# Substitutions in a nanobody facing a STAS domain

Our starting design is a nanobody (VHH) of 120 residues, set against a STAS domain-containing protein from Cyanophyceae. Its framework lies along a helix of the target, while its three CDR loops reach over neighboring loops and helices. Every structure and every effect on binding here is a computed estimate, and none has been tested experimentally.

Target sequence: MSFAIRVIKPSSFLSVAATNLFLTEIKKAIASNAAIVLVDFERIPSMSSANFLTVVKALKLVRSSGCKLFLCSLSQQIRMLFELTGLDQVVTILSDADEFAAYVQMQRATVEVPRQPKVEIEATQVDALKLAS

Starting nanobody: QVQLVESGGGLVQAGGSLRLSCAASGSDLTFASMGWYRQAPGKQREVVATSLYNGQTLYADSVKGRFTISRDNDKNTVDLQMNNLKPEDTADYYCRAAYSSYNRGGTAYWGQGTQVTVSS

The two are predicted to dock like this:
Amino acid sequence: MSFAIRVIKPSSFLSVAATNLFLTEIKKAIASNAAIVLVDFERIPSMSSANFLTVVKALKLVRSSGCKLFLCSLSQQIRMLFELTGLDQVVTILSDADEFAAYVQMQRATVEVPRQPKVEIEATQVDALKLAS
Amino acid sequence: QVQLVESGGGLVQAGGSLRLSCAASGSDLTFASMGWYRQAPGKQREVVATSLYNGQTLYADSVKGRFTISRDNDKNTVDLQMNNLKPEDTADYYCRAAYSSYNRGGTAYWGQGTQVTVSS
Repeated sequence: MSFAIRVIKPSSFLSVAATNLFLTEIKKAIASNAAIVLVDFERIPSMSSANFLTVVKALKLVRSSGCKLFLCSLSQQIRMLFELTGLDQVVTILSDADEFAAYVQMQRATVEVPRQPKVEIEATQVDALKLAS
Repeated sequence: QVQLVESGGGLVQAGGSLRLSCAASGSDLTFASMGWYRQAPGKQREVVATSLYNGQTLYADSVKGRFTISRDNDKNTVDLQMNNLKPEDTADYYCRAAYSSYNRGGTAYWGQGTQVTVSS
């Protein structure tokens, strides 16, 4: 069984169309049998209640499919939404993409390495920080 | 500003134990993830264990069941208990504190490292 990593980095949740695009990307990751999904909220300052409900729906789909789900780069407002609902206890929330990249790298020893990842992990920031240190 | 200082490294026989400690000063770590990383000579730095902001922990597969990460809120420290040490655990061990990278803020801090050597 091949393993695939899908990184989804929404740019906006200001419209219904943007929120539906996010849900569509989640469904595509599941349909492609992704082993690991990262949702990177670096560009999302806040969520309305409607946005949050859609995100919760998407996260439930990923979890029920057996994919490992990671979130990262939450604003304080979004983190508070997860804490108030207790959802921070049922998903893995990382501080940044560097933490995710580190764990993906370690997972390669226990996972068949894909010849071409289905969604590239942008490692520019991660690699530069590690090499410069 | 956050400063991280590691301690507890040293020379130990294979099968032995060590406890590393990372003391933080200069900021509240409430919403930071705290992690231990290691780098063996000539190799890339790799994650060992992470204590996430909400208390959840992650471990590299190579150390699961042998290493335990824990926080001490009163002392503002994060520790790594290392049991059943193997020669391949020999490395410089670094503490990392990271706040959310929302809006591309540079929010990760590193300690200076502490050396662990495991002899056979």

Residues are numbered sequentially along each chain, without an antibody numbering scheme.

The binder's framework residues Val47 and Ala60 rest on the helix carrying the target's Ala102, Tyr103 and Met106. In CDR2, Leu52 covers the target's Leu94, and Tyr53 leans on the target's Arg79 and Ile93. In CDR3, Arg96 forms salt bridges with the target's Asp96 and Glu99, and Tyr102 lies against the target's Ile44, Pro45 and Ser75. Each variant is built on the current lead, initially this design, and compared with it.

## Phe31Ile, Leu52Arg, Ala98Thr and Ser100Thr

What happens with isoleucine in place of the binder's Phe31, arginine in place of Leu52, and threonines in place of Ala98 and Ser100?

The variant underperforms the starting design in silico and is dropped. In CDR1, Ile31 loses the phenyl ring's contact with the target's Arg79, while Arg52 brings a charge beside the target's hydrophobic Leu94. Thr98 hydrogen-bonds to the target's Ser95, and Thr100 trades a bond to the target's Leu74 backbone for one to Gln76. The pose shifts, and the binder's Ser33 lets go of the target's Glu99. No single substitution can be blamed.

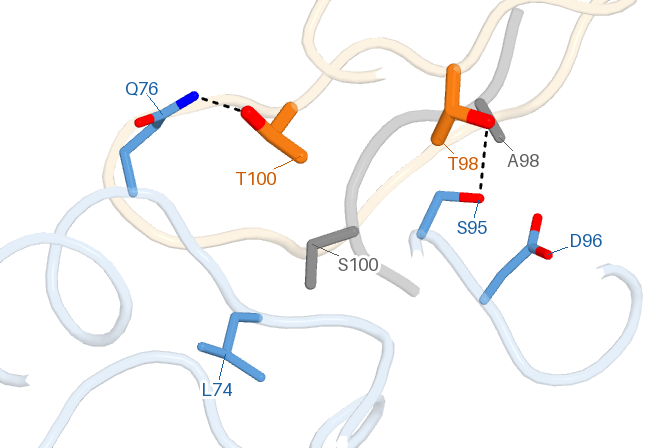
Ser100Thr and Ala98Thr near the target's Leu74, Gln76, Ser95 and Asp96, with old side chains gray, new ones orange and target residues blue. Here and below, any dashes link polar atoms that lie close in one sampled model; the discussion ignores those that don't recur across predictions.

## Phe31Trp

How does the binder fare with tryptophan in place of Phe31?

It roughly matches the current lead in silico, so phenylalanine stays. Either ring lies against the target's Arg79, as aromatic faces often do with arginine. The binder's Tyr37 also meets the target's Ala102, but the larger ring brings no clear predicted benefit.

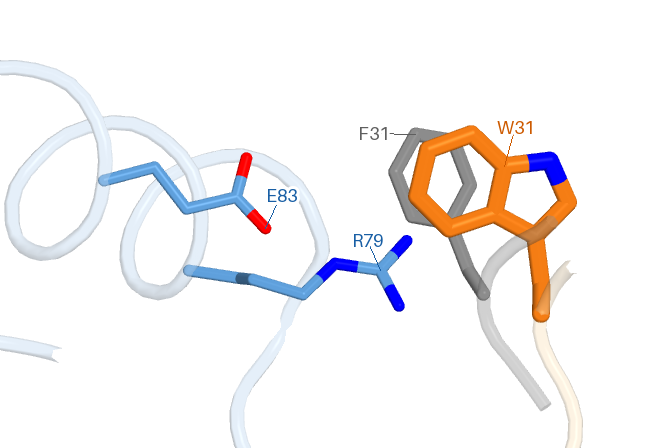
Phe31Trp beside the target's Arg79 and Glu83.

## Gly105Ala

What follows from alanine in place of Gly105, in the binder's CDR3?

This variant outperforms the current lead in silico and replaces it. Neither residue touches the target consistently, so contacts do not explain the gain. Alanine allows fewer backbone conformations than glycine and may steady the loop.

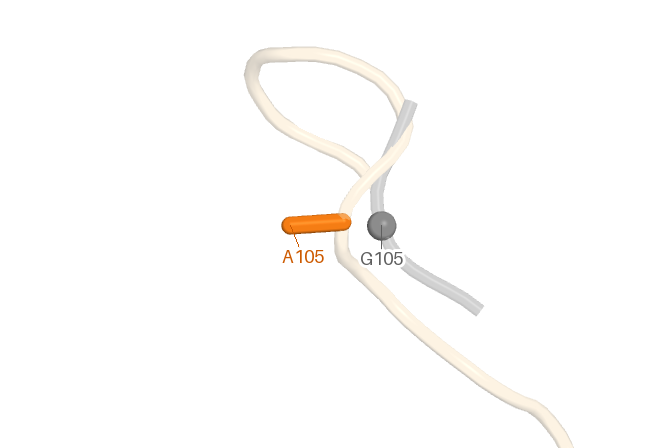
Gly105Ala, with no target residue near enough to be drawn.

## Tyr53Gln and Tyr102Asp

What if the binder has glutamine in place of Tyr53 and aspartate in place of Tyr102?

In silico it underperforms by a wide margin, and the lead stands. Gln53 gains a hydrogen bond to the target's Arg79 but no longer reaches Ile93. Asp102 bonds to the backbone of the target's Gln76, abandoning the patch around Pro45 that the ring covered. As the pose shifts, the binder's Gln56 loses its bonds to the target's Asp88 and Gln89 backbone. The new polar contacts may not repay the lost aromatic surface.

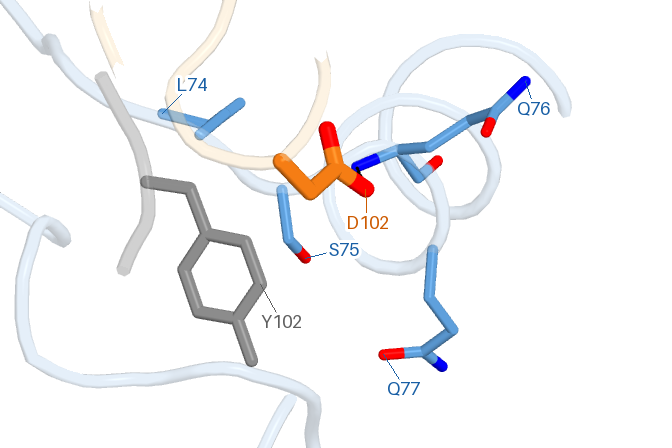
Tyr102Asp near the target's Leu74, Ser75, Gln76 and Gln77.

## Tyr102Asp and Gly106Pro

And with aspartate in place of the binder's Tyr102 and proline in place of Gly106?

The pair heavily underperforms in silico and is discarded. Pro106 touches the target's Ser73, where glycine had no lasting contact, and Asp102 again leaves the Pro45 patch for the target's Gln76. The binder's Gln56 loses the same bonds, and the backbone of its Ala98 releases the target's Ser95. Asp102 is common to this variant and the previous one, but has not been tried alone.

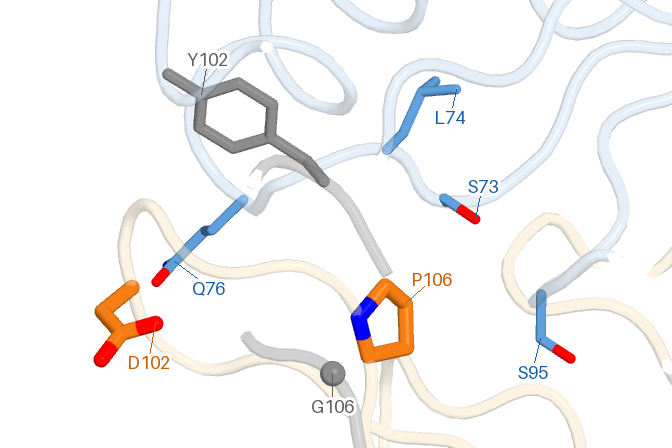
Tyr102Asp and Gly106Pro with the target's Ser73, Leu74, Gln76 and Ser95.

## Tyr53Gln, Tyr99Thr, Tyr102Asp and Gly106Pro

What comes of combining glutamine in place of the binder's Tyr53, threonine in place of Tyr99, aspartate in place of Tyr102 and proline in place of Gly106?

The combination outperforms the current lead in silico, and all four substitutions are carried forward. In a shifted pose, Gln53 hydrogen-bonds to the target's Gln76 and Arg79, Asp102 pairs backbone to backbone with the target's Gln77, and Pro106 nestles against the target's Ser73 and Ser95. That Ser95 also gains contacts with the binder's Ala32 and Arg96, while the binder's Gln56 finds the target's Thr92.

Thr99 makes no firm contact, and the tyrosine only grazed the target. Removing that ring may let CDR3 settle differently, but the credit belongs to the set. Substitutions that fare badly in pairs can evidently suit a different arrangement.

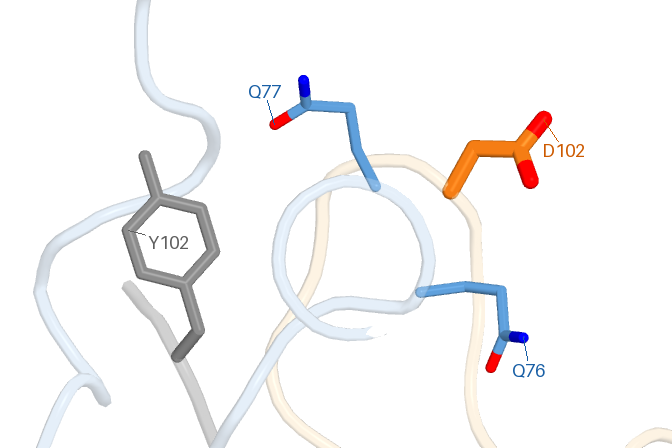
Tyr102Asp beside the target's Gln76 and Gln77.

## Ser33Gly and Ala105Gly

What is the effect of glycines in place of the binder's Ser33 and Ala105?

The variant underperforms severely in silico and is rejected. No reliable pose emerges, so we can only consider what is removed. In the current lead, Ser33 hydrogen-bonds to the target's Ser95 and Glu99, and Ala105 now touches the target's Glu42 and Ser73. Glycine offers neither hydroxyl nor methyl and may loosen both loops.

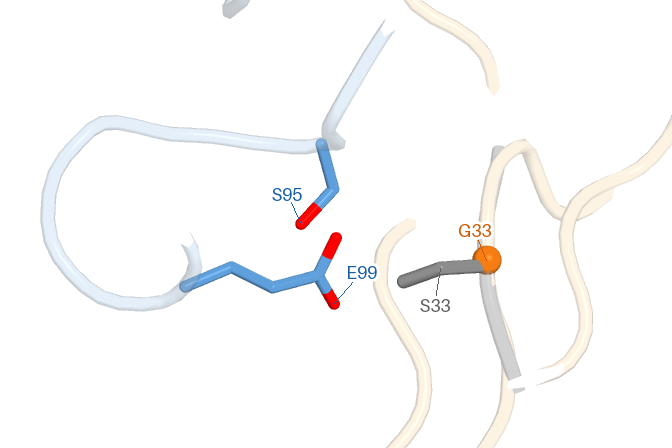
Ser33Gly, laid onto the earlier pose, near the target's Ser95 and Glu99.

## Arg96Thr

How does threonine in place of the binder's Arg96 compare?

It greatly underperforms in silico, with no dependable pose, and arginine stays. Arg96 bridges the target's Asp96 and Glu99 and hydrogen-bonds to Ser95. Threonine is short and uncharged. Because this is the only substitution, it strongly suggests that the acidic patch needs a long, positive partner.

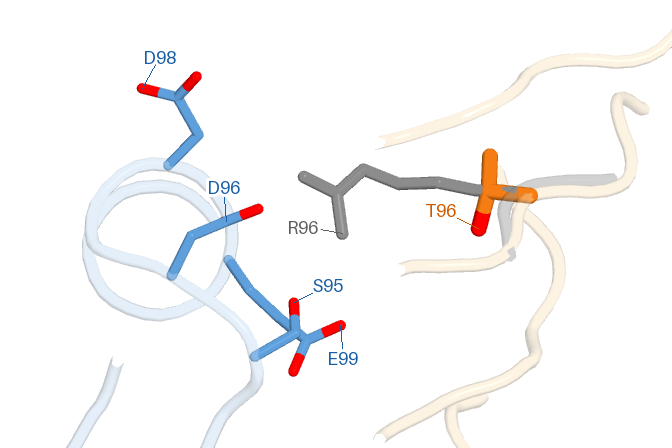
Arg96Thr, laid onto the earlier pose, with the target's Ser95, Asp96, Asp98 and Glu99.

## Asp102Trp and Pro106Ser

What about tryptophan in place of the binder's Asp102 and serine in place of Pro106?

The result is about level with the current lead in silico and is not adopted. Trp102 keeps the backbone pairing with the target's Gln77 and spreads over Gln76, Gln77 and Met80. Ser106 bonds to the target's Ser95 backbone but leaves Ser73. Either both substitutions matter little or their effects cancel.

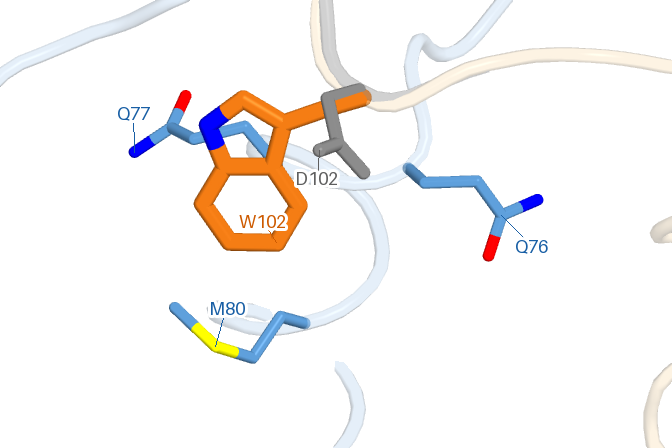
Asp102Trp with the target's Gln76, Gln77 and Met80.

## Ala32Pro and Arg104Pro

How do prolines in place of the binder's Ala32 and Arg104 affect the design?

They leave it underperforming substantially in silico, and neither is kept. Pro32 meets the target's Arg79, whereas alanine met Ser95, and Pro104 loses arginine's faint contact around the target's Ser75. The binder's Ser33 and Arg96 both lose their bonds to the target's Ser95, and the binder's Ser101 no longer pairs with the target's Gln76. Proline restricts the backbone, so either one could be distorting its loop.

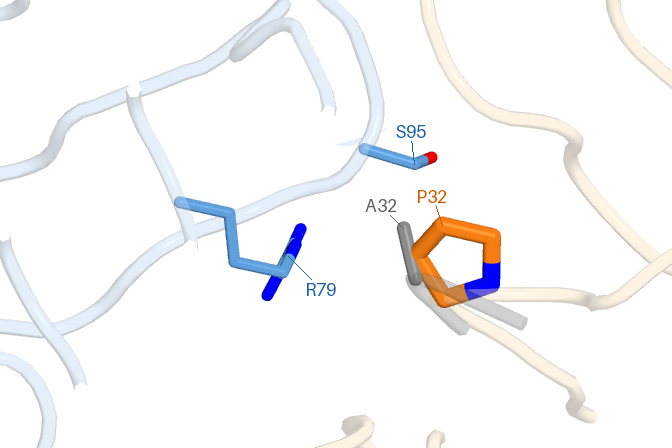
Ala32Pro near the target's Arg79 and Ser95.

## Thr50Asn, Gln53Trp, Arg96Gln and Asp102Ser

Where do we land with asparagine in place of the binder's Thr50, tryptophan in place of Gln53, glutamine in place of Arg96 and serine in place of Asp102?

This variant underperforms drastically in silico, yields no trustworthy pose and is set aside. Thr50 only brushed the target's Glu99, and Asp102 bonded through its backbone. Tryptophan, however, removes the amide that engaged the target's Gln76 and Arg79, and glutamine cannot form salt bridges with the target's Asp96 and Glu99. Losing Arg96 could suffice, as the threonine variant suggests, though the others may contribute.

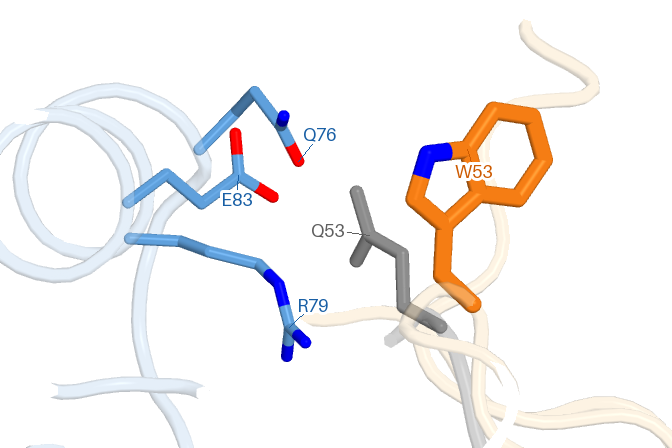
Gln53Trp, laid onto the earlier pose, near the target's Gln76, Arg79 and Glu83.

## Ser101Asn

What does asparagine in place of the binder's Ser101 do?

The variant performs on a par with the current lead in silico, and serine remains. Both residues pair with the target's Gln76 through backbone atoms, which probably explains the tolerance. A new bond from the binder's Ser100 to that glutamine makes no evident difference.

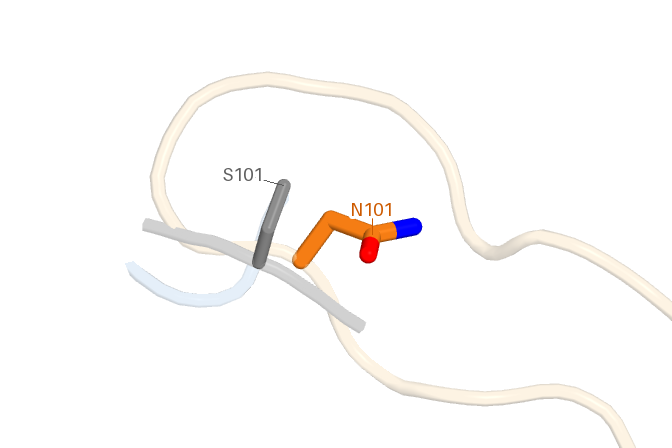
Ser101Asn, with no target residue within drawing range.

## Gln53Tyr

What happens on returning to tyrosine in place of the binder's Gln53?

The reversion underperforms sharply in silico, so glutamine stays. The ring touches the target's Arg79, Glu83, Asp88 and Ile93, but the hydrogen bonds to Gln76 and Arg79 disappear. The binder's Ala32 and Ser33 also release the target's Ser95, and its Gln56 loses the bond to the target's Thr92. Tyrosine served in the starting pose, yet its bulk seems to disturb this one.

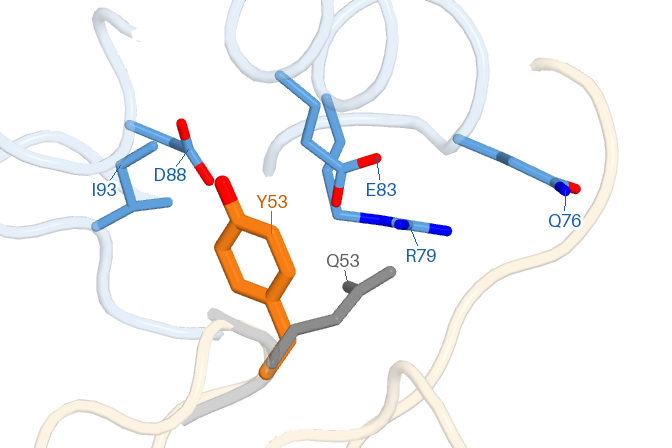
Gln53Tyr among the target's Gln76, Arg79, Glu83, Asp88 and Ile93.

## Ser101Met and Pro106Gln

And if the binder carries methionine in place of Ser101 and glutamine in place of Pro106?

It underperforms in silico, leaving the lead unchanged. Met101 lies against the target's Glu42, Ser73 and Leu74, giving up the backbone pairing with Gln76, and the binder's Asp102 loses its pairing with the target's Gln77. Gln106 keeps neither of proline's contacts with the target's Ser73 and Ser95. Either substitution may be pulling CDR3 out of register.

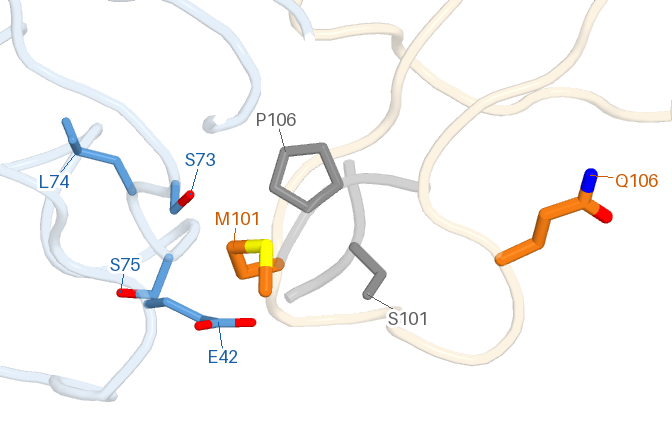
Ser101Met and Pro106Gln near the target's Glu42, Ser73, Leu74 and Ser75.

## Ser100Asn and Asp102Gln

What results from asparagine in place of the binder's Ser100 and glutamine in place of Asp102?

The pair outperforms the current lead in silico, and both are kept. Asn100 hydrogen-bonds to the target's Gln76, which serine merely touched. Gln102 extends the backbone pairing to the target's Gln76 as well as Gln77. Amides both donate and accept hydrogen bonds, which plausibly suits this glutamine-rich spot, though we cannot divide the credit.

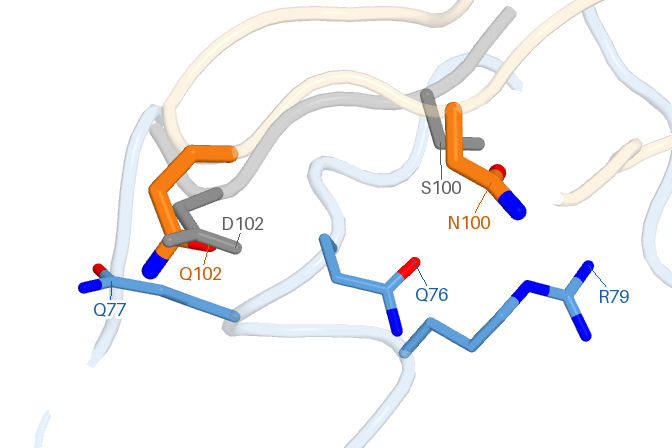
Asp102Gln and Ser100Asn with the target's Gln76, Gln77 and Arg79.

## Tyr59Lys and Arg104Ser

How does the design respond to lysine in place of the binder's Tyr59 and serine in place of Arg104?

It roughly ties with the current lead in silico, and neither is retained. Lys59 loses a marginal contact with the target's Tyr103, while Ser104, like the arginine, only skims the target's Leu74, Ser75 and Gln76. Both positions appear peripheral.

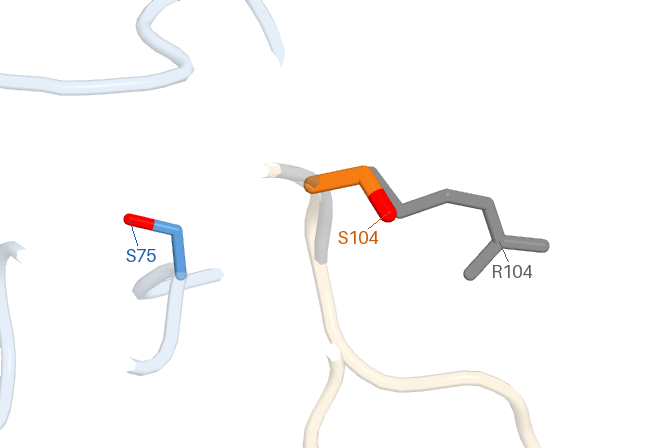
Arg104Ser near the target's Ser75.

## The resulting design

The best design overall carries Gln53, Thr99, Asn100, Gln102, Ala105 and Pro106. It far outperforms the starting nanobody in silico, and its interface is predicted with confidence.

Final nanobody: QVQLVESGGGLVQAGGSLRLSCAASGSDLTFASMGWYRQAPGKQREVVATSLQNGQTLYADSVKGRFTISRDNDKNTVDLQMNNLKPEDTADYYCRAATNSQNRAPTAYWGQGTQVTVSS

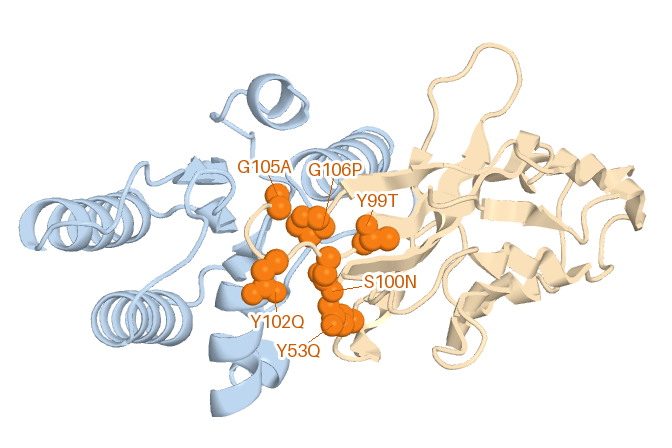
The final complex, with the target pale blue, the binder pale orange and the side chains that differ from the start as orange spheres.

## What this target wants from a binder

The predictions favor arginine at binder position 96, facing the target's Asp96 and Glu99, with the binder's Ser33 also bonding to Glu99. In the final pose they favor glutamine over tyrosine at binder position 53, beside the target's Arg79. Along the target's Gln76 and Gln77, they favor a CDR3 whose backbone can pair at positions 101 and 102, best achieved here with Asn100 and Gln102. Small residues, the binder's Ala32, Ala105 and Pro106, fit around the target's Ser73 and Ser95.

The binder's Val47, Thr50, Leu58 and Ala60 cover the target's helix around Tyr103 and Met106, and its Leu52 covers the target's Leu94. This largely hydrophobic footing is present in both the starting and final models, though never probed by a single substitution.

The predictions argue against a neutral residue at binder position 96 and, less specifically, against paired glycines at 33 and 105 or paired prolines at 32 and 104. They also caution against judging by contact area: larger side chains here bring no predicted gain merely by touching more of the target, and a substitution's value depends on its neighbors.